Interviewer: The target is a putative isomerase from Acidobacteriaceae, with this sequence: MTNLEALHVYRRYVETWKPISDAQRKSILSEVFDENVEYLVPEYVGGTSAAIEDMERFQKQYPGAHFDIENVSTHHAVALFKWVLILPEGKVTVKGHDCIRFSPAGKIESLLTFGPASPKS

The starting nanobody, numbered sequentially along its chain, is: QVQLVESGGGSVQAGGSLRLSCAASGTGFRIIDMGWFRQAPGKEREGVAALNWASGKTYYADSVKGRFTVSLDNAKNTVYLQMNSLKPEDTALYYCAAVANDEEYYDELNNKLYWGQGTQVTVSA

The two are predicted to dock like this:
Amino acid sequence: MTNLEALHVYRRYVETWKPISDAQRKSILSEVFDENVEYLVPEYVGGTSAAIEDMERFQKQYPGAHFDIENVSTHHAVALFKWVLILPEGKVTVKGHDCIRFSPAGKIESLLTFGPASPKS
Amino acid sequence: QVQLVESGGGSVQAGGSLRLSCAASGTGFRIIDMGWFRQAPGKEREGVAALNWASGKTYYADSVKGRFTVSLDNAKNTVYLQMNSLKPEDTALYYCAAVANDEEYYDELNNKLYWGQGTQVTVSA
């Protein structure tokens, strides 16, 4: 998997952290998440429903904020992304990393987050 | 530091062809990947085609497979996008993207993502 191929899938995932409709979020996640995805972040463990819960809590805490991507590195079917939290006024306040394993079909089967604590910390 | 400059955009009738170029310039960098994203008005930026610099391995979005071809010229640090059988839905601002390491010491965690300014492609019916 190339870095830009991984980036394409990851950018689709990152869009789900924006203030989009529930239907749009679920549609994108069905496209990019493996049905048995492992979602492992500091405050959440689970699958697609845990990720959705985390995204909803994020948007309540930081209305209108989103994430962007600064770095991508890949080997085999694993990618490491550096993300940045961007407030509605455009200010970058938090950075962190997502480690992703892709399934043979190119979907996210494992997503592990490292970085500064969640927005609540 | 890497700078990406796209060229080759323009207007064409449906069924026509265009060839985009993106040259990477700067000092002290190694290209890892280069490729193309596009953004239509009111839509999110989406991946189109990509190429791993060392292996030549390619990726294409399903919507462009068989019509678009990505290639490289290693000597010029340039990636190309040959776009054939263009459709009105291909109308977008096309961005070059690169993943490159510009550190004196190689550090996998510093594989930085760079973007060009974009070149407009317009396909009329």

Designer: Every structure and binding effect here is a prediction, and none of these binders has been made or tested.

Interviewer: The first design carries G35→S, in the binder's CDR1. How does it fare?

Designer: It comes out far behind the starting nanobody in the prediction. G35 only grazes the target's L4, and with serine there the complex cannot be modelled reliably. Glycine has no side chain, so perhaps even a small addition crowds L4. The starting sequence remains the working design.

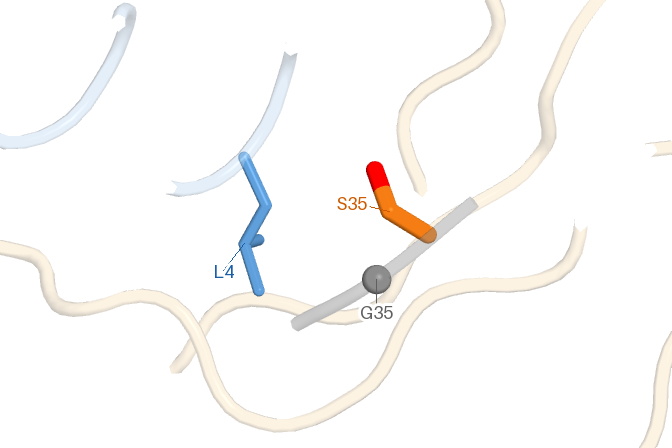
G35→S beside the target's L4, with the old side chain in gray, the new one in orange and target residues in blue. Dashes in these pictures mark polar contacts in a single prediction; the text goes by what most predictions agree on, which may be fewer bonds.

Interviewer: What about N111→M together with L113→T, both in CDR3?

Designer: The predicted effect is strongly negative. Binder N111 hydrogen-bonds with the target strand at N71, V72 and S73, while binder L113 rests against L7 and pairs backbones with E70. No dependable arrangement emerges for the mutant. Methionine lacks asparagine's amide and threonine offers less hydrophobic surface than leucine, so either could be responsible.

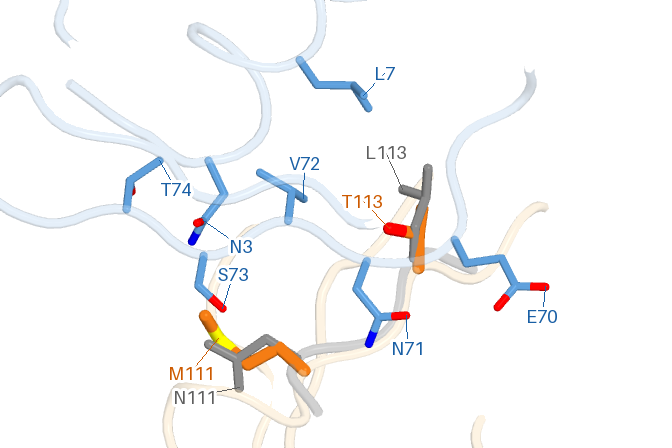
N111→M and L113→T, overlaid on the earlier pose, near the target's L7 and E70 to S73.

Interviewer: And G35→Q?

Designer: It underperforms badly in silico. The light contact with the target's L4 gives way to an uncertain placement of the binder. Serine and glutamine are both polar, so the trouble could be their bulk, their polarity beside a leucine, or the loss of glycine's backbone freedom.

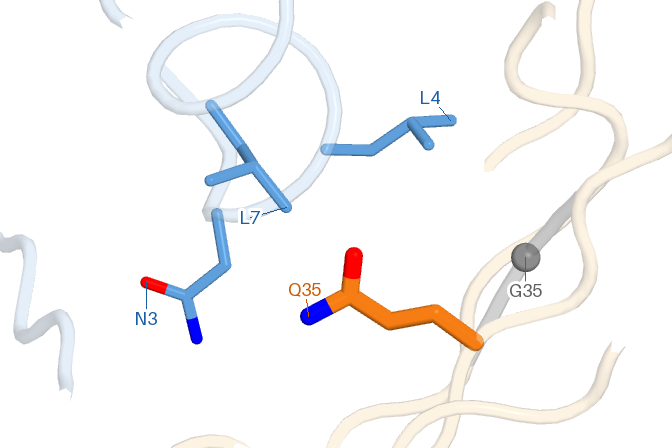
G35→Q with the target's N3, L4 and L7.

Interviewer: The next design combines D33→P in CDR1 with E108→S in CDR3.

Designer: That pair is predicted to destabilize the complex severely. Binder D33 hydrogen-bonds to the target's N3 and to the backbone of N3 and L4, where a helix begins. Binder E108 reaches S73 through its own backbone. The mutant's pose is unresolved. I suspect proline, which cannot make aspartate's side-chain bonds, but this design does not separate the mutations.

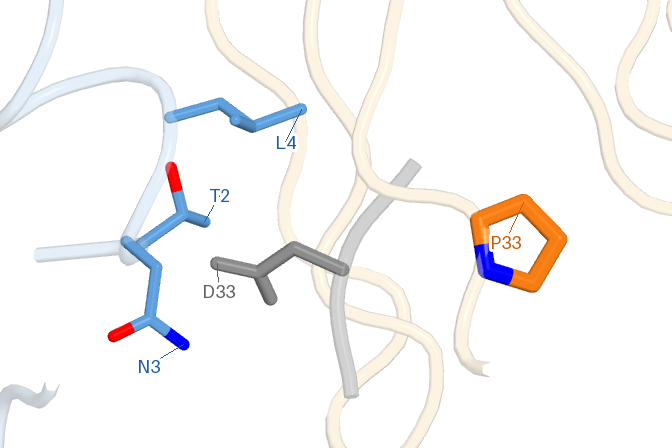
D33→P, overlaid on the earlier pose, with the target's T2, N3 and L4.

Interviewer: How does G35→W do alongside N52→G, in CDR2?

Designer: It is expected to hurt a great deal. The original residues only brush the target, G35 at L4 and N52 at T2, yet the mutant has no trustworthy pose. Tryptophan would fit the idea that position 35 has little room, though a glycine at 52 might also loosen CDR2.

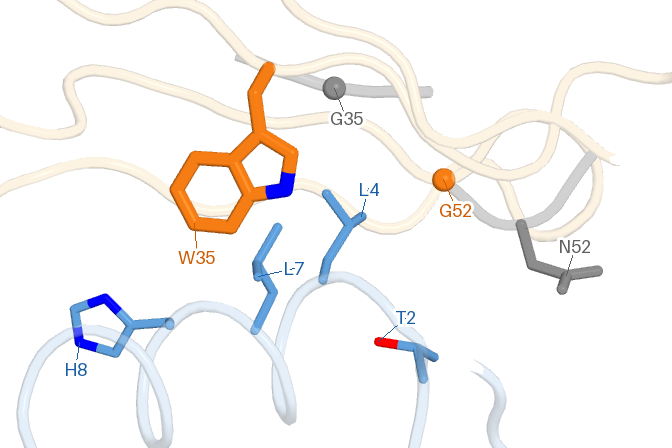
G35→W and N52→G with the target's T2, L4, L7 and H8.

Interviewer: Staying in CDR2, what does A50→K do?

Designer: The design falls far behind in the prediction. Binder A50 sets its methyl group against the target's L4, and with lysine the binder cannot be placed with confidence. A long, charged side chain probably suits such a snug hydrophobic contact poorly.

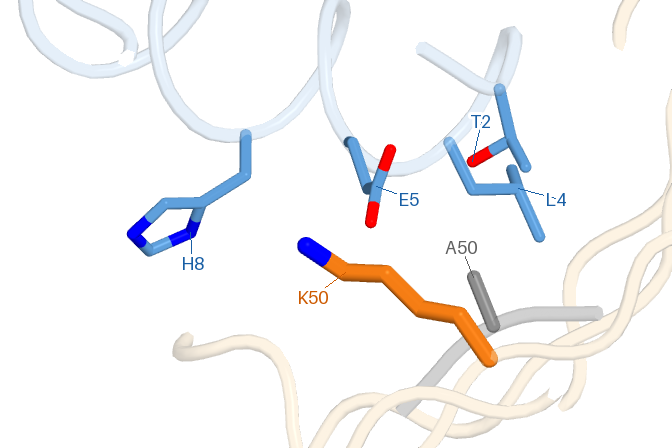
A50→K among the target's T2, L4, E5 and H8.

Interviewer: What happens with L113→Y on its own?

Designer: The predicted effect is sharply negative. Leucine lies against the target's L7 while its backbone bonds to E70, linking a helix and a strand. Tyrosine yields no credible pose. Given the earlier design containing threonine, this spot may need something close to leucine's size and shape.

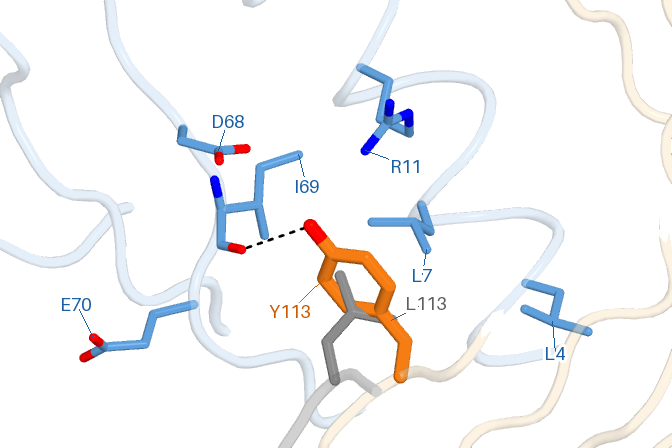
L113→Y near the target's L7, R11, I69 and E70.

Interviewer: And L109→F, also in CDR3?

Designer: It comes out about level in the prediction. Leucine skims the target's N71, S73 and L80. Phenylalanine settles against L80, and its backbone hydrogen-bonds to N71. The position seems to have room for a ring, but the closer contact brings no clear benefit, so the working design keeps leucine.

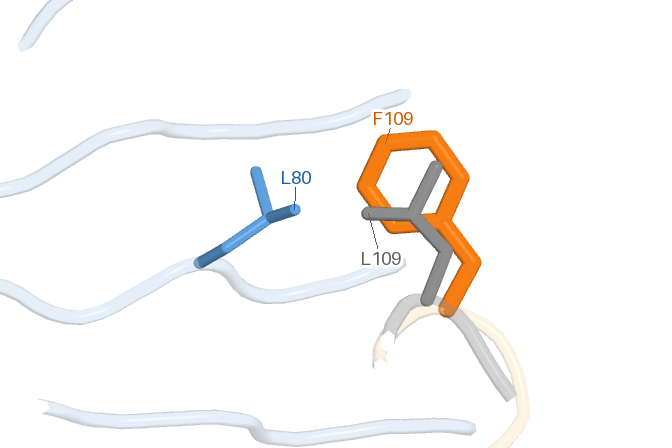
L109→F beside the target's L80.

Interviewer: Next is D33→L.

Designer: That is predicted to destabilize the complex greatly. Aspartate's bonds to the target's N3 and L4 have no identifiable replacement, since the pose becomes unreliable. Backbone NH groups at the start of a helix lack partners within it, and a carboxylate can satisfy them. Leucine has a similar shape but cannot do that.

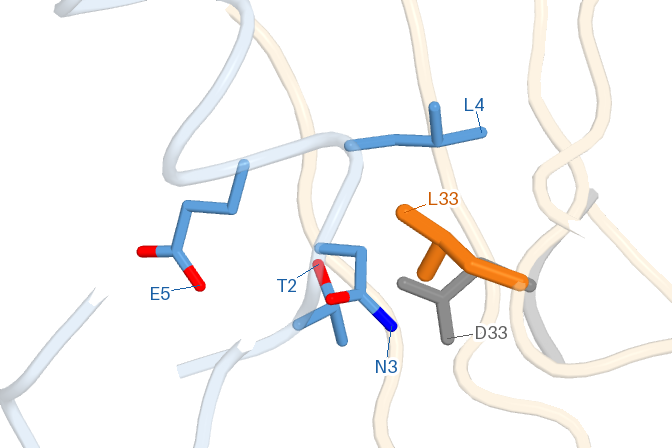
D33→L, overlaid on the earlier pose, with the target's T2 to E5.

Interviewer: What about histidine there, D33→H?

Designer: It also underperforms by a wide margin in silico. Aspartate's hold on the target's N3 and L4 again gives way to an uncertain pose. Histidine can form hydrogen bonds, but it lacks the negative charge that complements this end of a helix, so polarity alone appears insufficient.

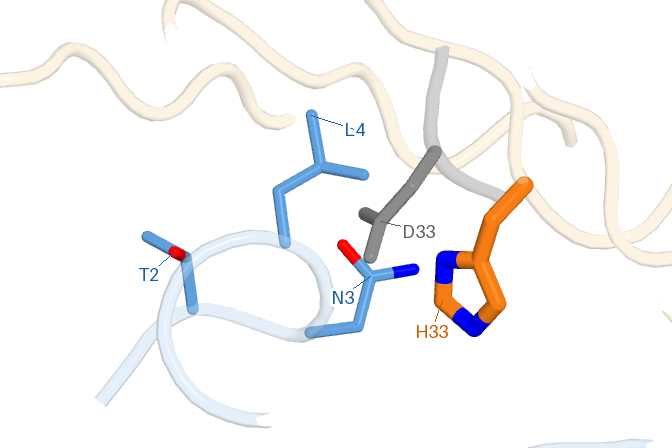
D33→H with the target's T2, N3 and L4.

Interviewer: How does E108→Y fare, in CDR3?

Designer: It comes out ahead in the prediction and becomes the working design. Either residue bonds to the target's S73 through its own backbone, so the direct contact is unchanged. Elsewhere, binder L113 now meets I69 and framework W115 meets R11. The loop may seat a little differently, but the contacts do not show why tyrosine would cause that.

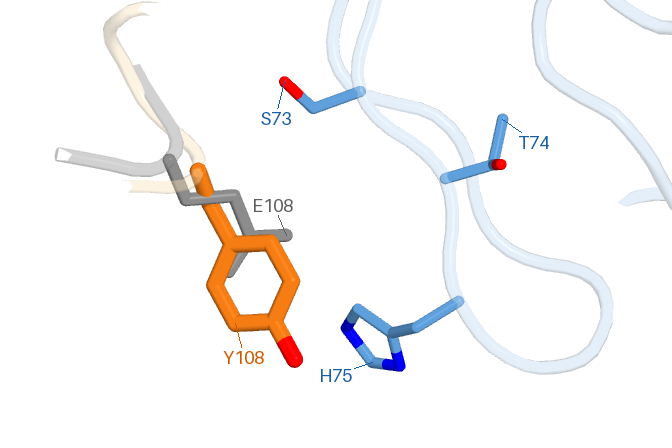
E108→Y near the target's S73, T74 and H75.

Interviewer: On that background comes D33→W with Y59→F, in CDR2.

Designer: Together they are expected to hurt considerably. D33 bonds to the target's N3 and L4, and Y59 leans on E5, whereas the mutant finds no convincing position. Phenylalanine removes only a hydroxyl, so losing the acid at 33 is the likelier cause, although neither mutation is isolated.

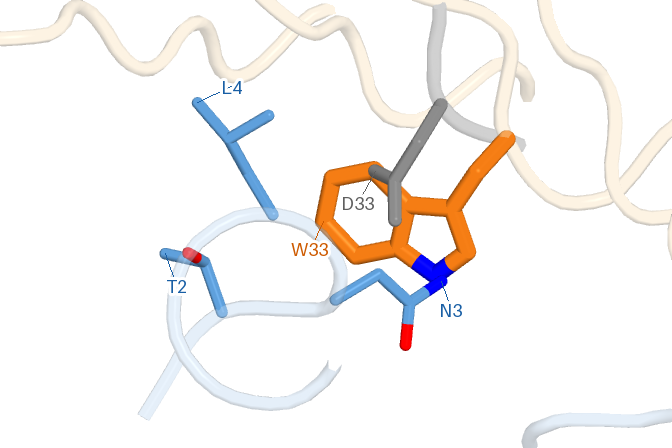
D33→W with the target's T2, N3 and L4.

Interviewer: And Y59→L paired with N111→F?

Designer: This design comes out behind in the prediction. L59 still touches the target's E5, and F111 keeps the backbone pairing with V72 but loses the bond to N71. Further away, binder D33 loses its bond to N3's backbone, F37 its contact with R11, and E44 its salt bridge with K18. That suggests a small shift across the interface, which either mutation could cause.

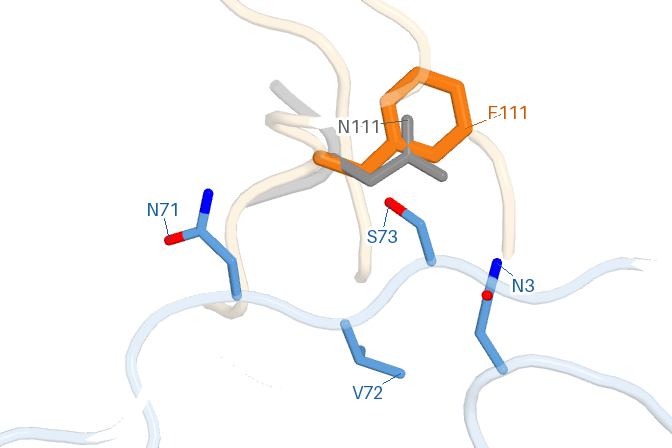
N111→F with the target's N3, N71, V72 and S73.

Interviewer: What does D33→Y give?

Designer: A large negative predicted effect. Where aspartate engages the target's N3 and L4, tyrosine leaves the binding arrangement in doubt. Its hydroxyl can hydrogen-bond, but it is uncharged and sits at the far end of a bulky ring, probably a poor match for the helix tip.

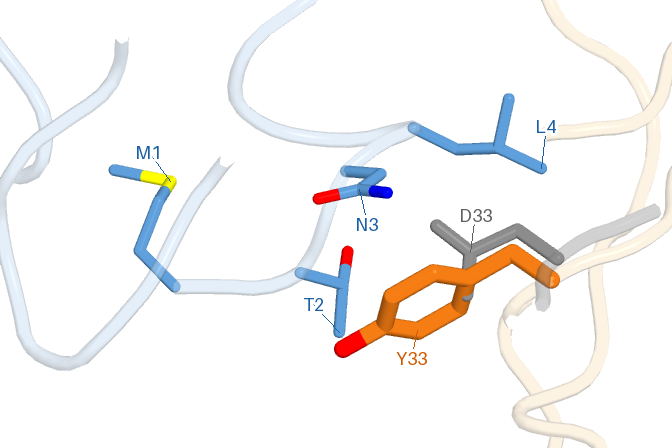
D33→Y with the target's M1 to L4.

Interviewer: How about K57→T, in CDR2?

Designer: The predicted effect is essentially neutral. Lysine has no steady contact with the target, and threonine only just reaches T2. Binder N111 also gains contact with S73, without a clear payoff. Position 57 seems peripheral in this design, and lysine stays.

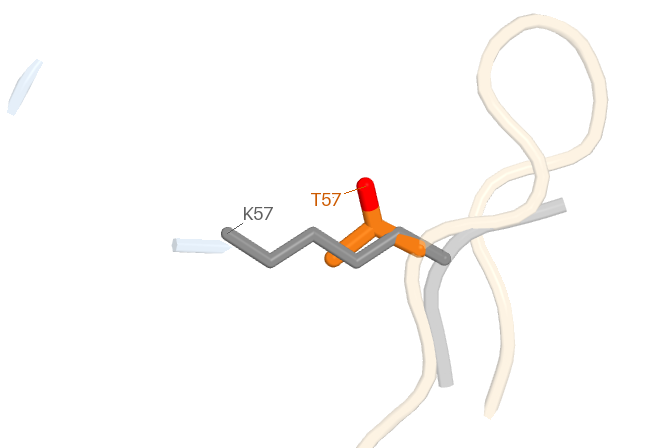
K57→T, with no target residue near enough to be drawn.

Interviewer: And D33→E?

Designer: It outperforms the working design by a wide margin in silico. Glutamate keeps aspartate's hydrogen bonds to the target's N3 and to the backbone of N3 and L4, and it also bonds to and rests against T2. Binder K57 now touches T2 too, while V99 loses contact with N3 and L113 with I69. The extra methylene apparently lets the same charge engage the helix start more fully. The working design now carries E33 and Y108.

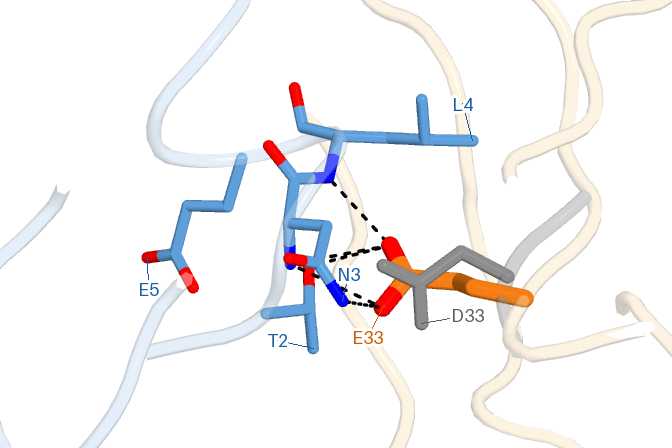
D33→E with the target's T2, N3, L4 and E5.

Interviewer: Then comes A54→G, in CDR2, together with Y108→E.

Designer: The combination is expected to help, and it becomes the working design. Neither alanine nor glycine at 54 makes steady contact with the target. The restored E108 lies against S73 and bonds to it through its side chain, where tyrosine used its backbone. Binder N111 also settles against S73, and framework E44 gains a salt bridge with R12. Since tyrosine was favored earlier, the preference at 108 may depend on residue 33, or glycine may be helping by reshaping CDR2. Neither mutation can take the credit alone.

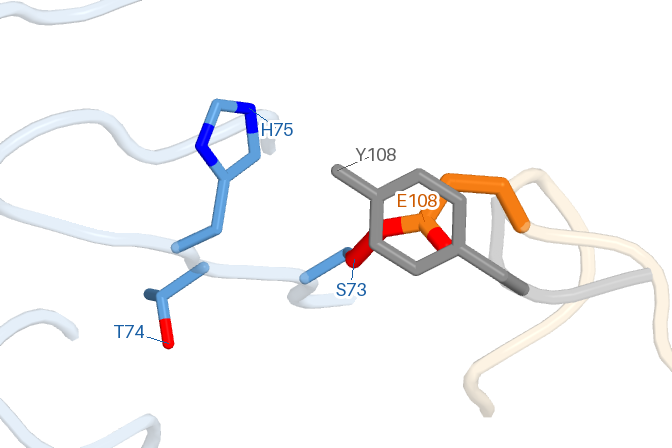
Y108→E near the target's S73, T74 and H75.

Interviewer: What happens with E33→D on this background?

Designer: It is predicted to destabilize the complex substantially. Aspartate still bonds to the target's N3 and L4 but loses T2. Binder E44 switches its salt bridge from R12 to K18, N111 loses its close fit against S73, and V99 gains contact with N3 and L4. Glutamate is thus preferred on both backgrounds, which supports the idea that its reach matters. E33 stays.

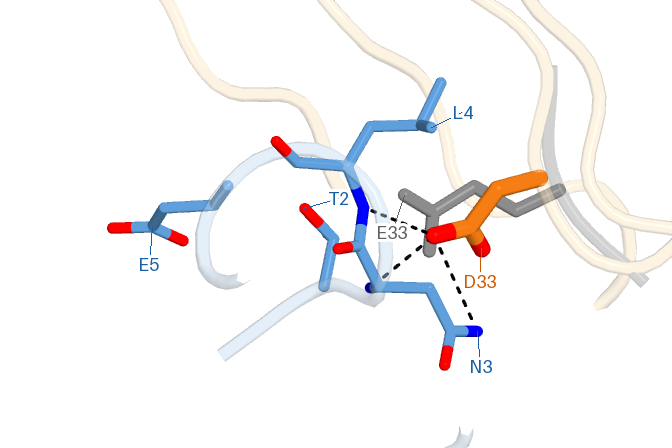
E33→D with the target's T2, N3, L4 and E5.

Interviewer: Which design is best overall?

Designer: The one carrying D33→E and A54→G, with position 108 back at its original glutamate. It comes out far ahead of the starting nanobody in the prediction, and its interface is modelled with confidence.

Its sequence is: QVQLVESGGGSVQAGGSLRLSCAASGTGFRIIEMGWFRQAPGKEREGVAALNWGSGKTYYADSVKGRFTVSLDNAKNTVYLQMNSLKPEDTALYYCAAVANDEEYYDELNNKLYWGQGTQVTVSA

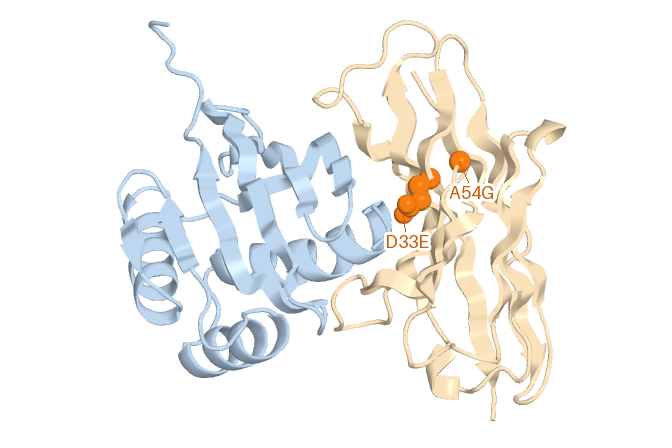
The whole final complex, with the target in pale blue, the binder in pale orange and side chains that differ from the start as orange spheres.

Interviewer: So what does this target want from a binder?

Designer: Above all, the predictions favor an acid at binder position 33, facing the target's T2, N3 and L4, with glutamate well ahead of aspartate. Leucine, histidine and tyrosine there are each expected to hurt badly, as are the paired designs containing proline or tryptophan.

Around the target's L4 they favor small residues, glycine at 35 and alanine at 50. A residue that makes little contact may still be leaving essential space. Further along that helix, binder F37 covers L4, L7, H8 and R11, W115 meets L7 and R11, and E44 pairs with R12, though none of those framework positions was varied.

Along the target strand from E70 to S73, the predictions favor a CDR3 that pairs backbone to backbone, with leucine at 113 against L7 and I69. They also lean toward the polar asparagine at 111, although it was only replaced alongside other mutations. Positions 57 and 109 each tolerate the substitution tried, and the choice at 108 may depend on context. The changes to avoid are removing the charge at 33, adding bulk or polarity beside L4, and putting a large ring at 113.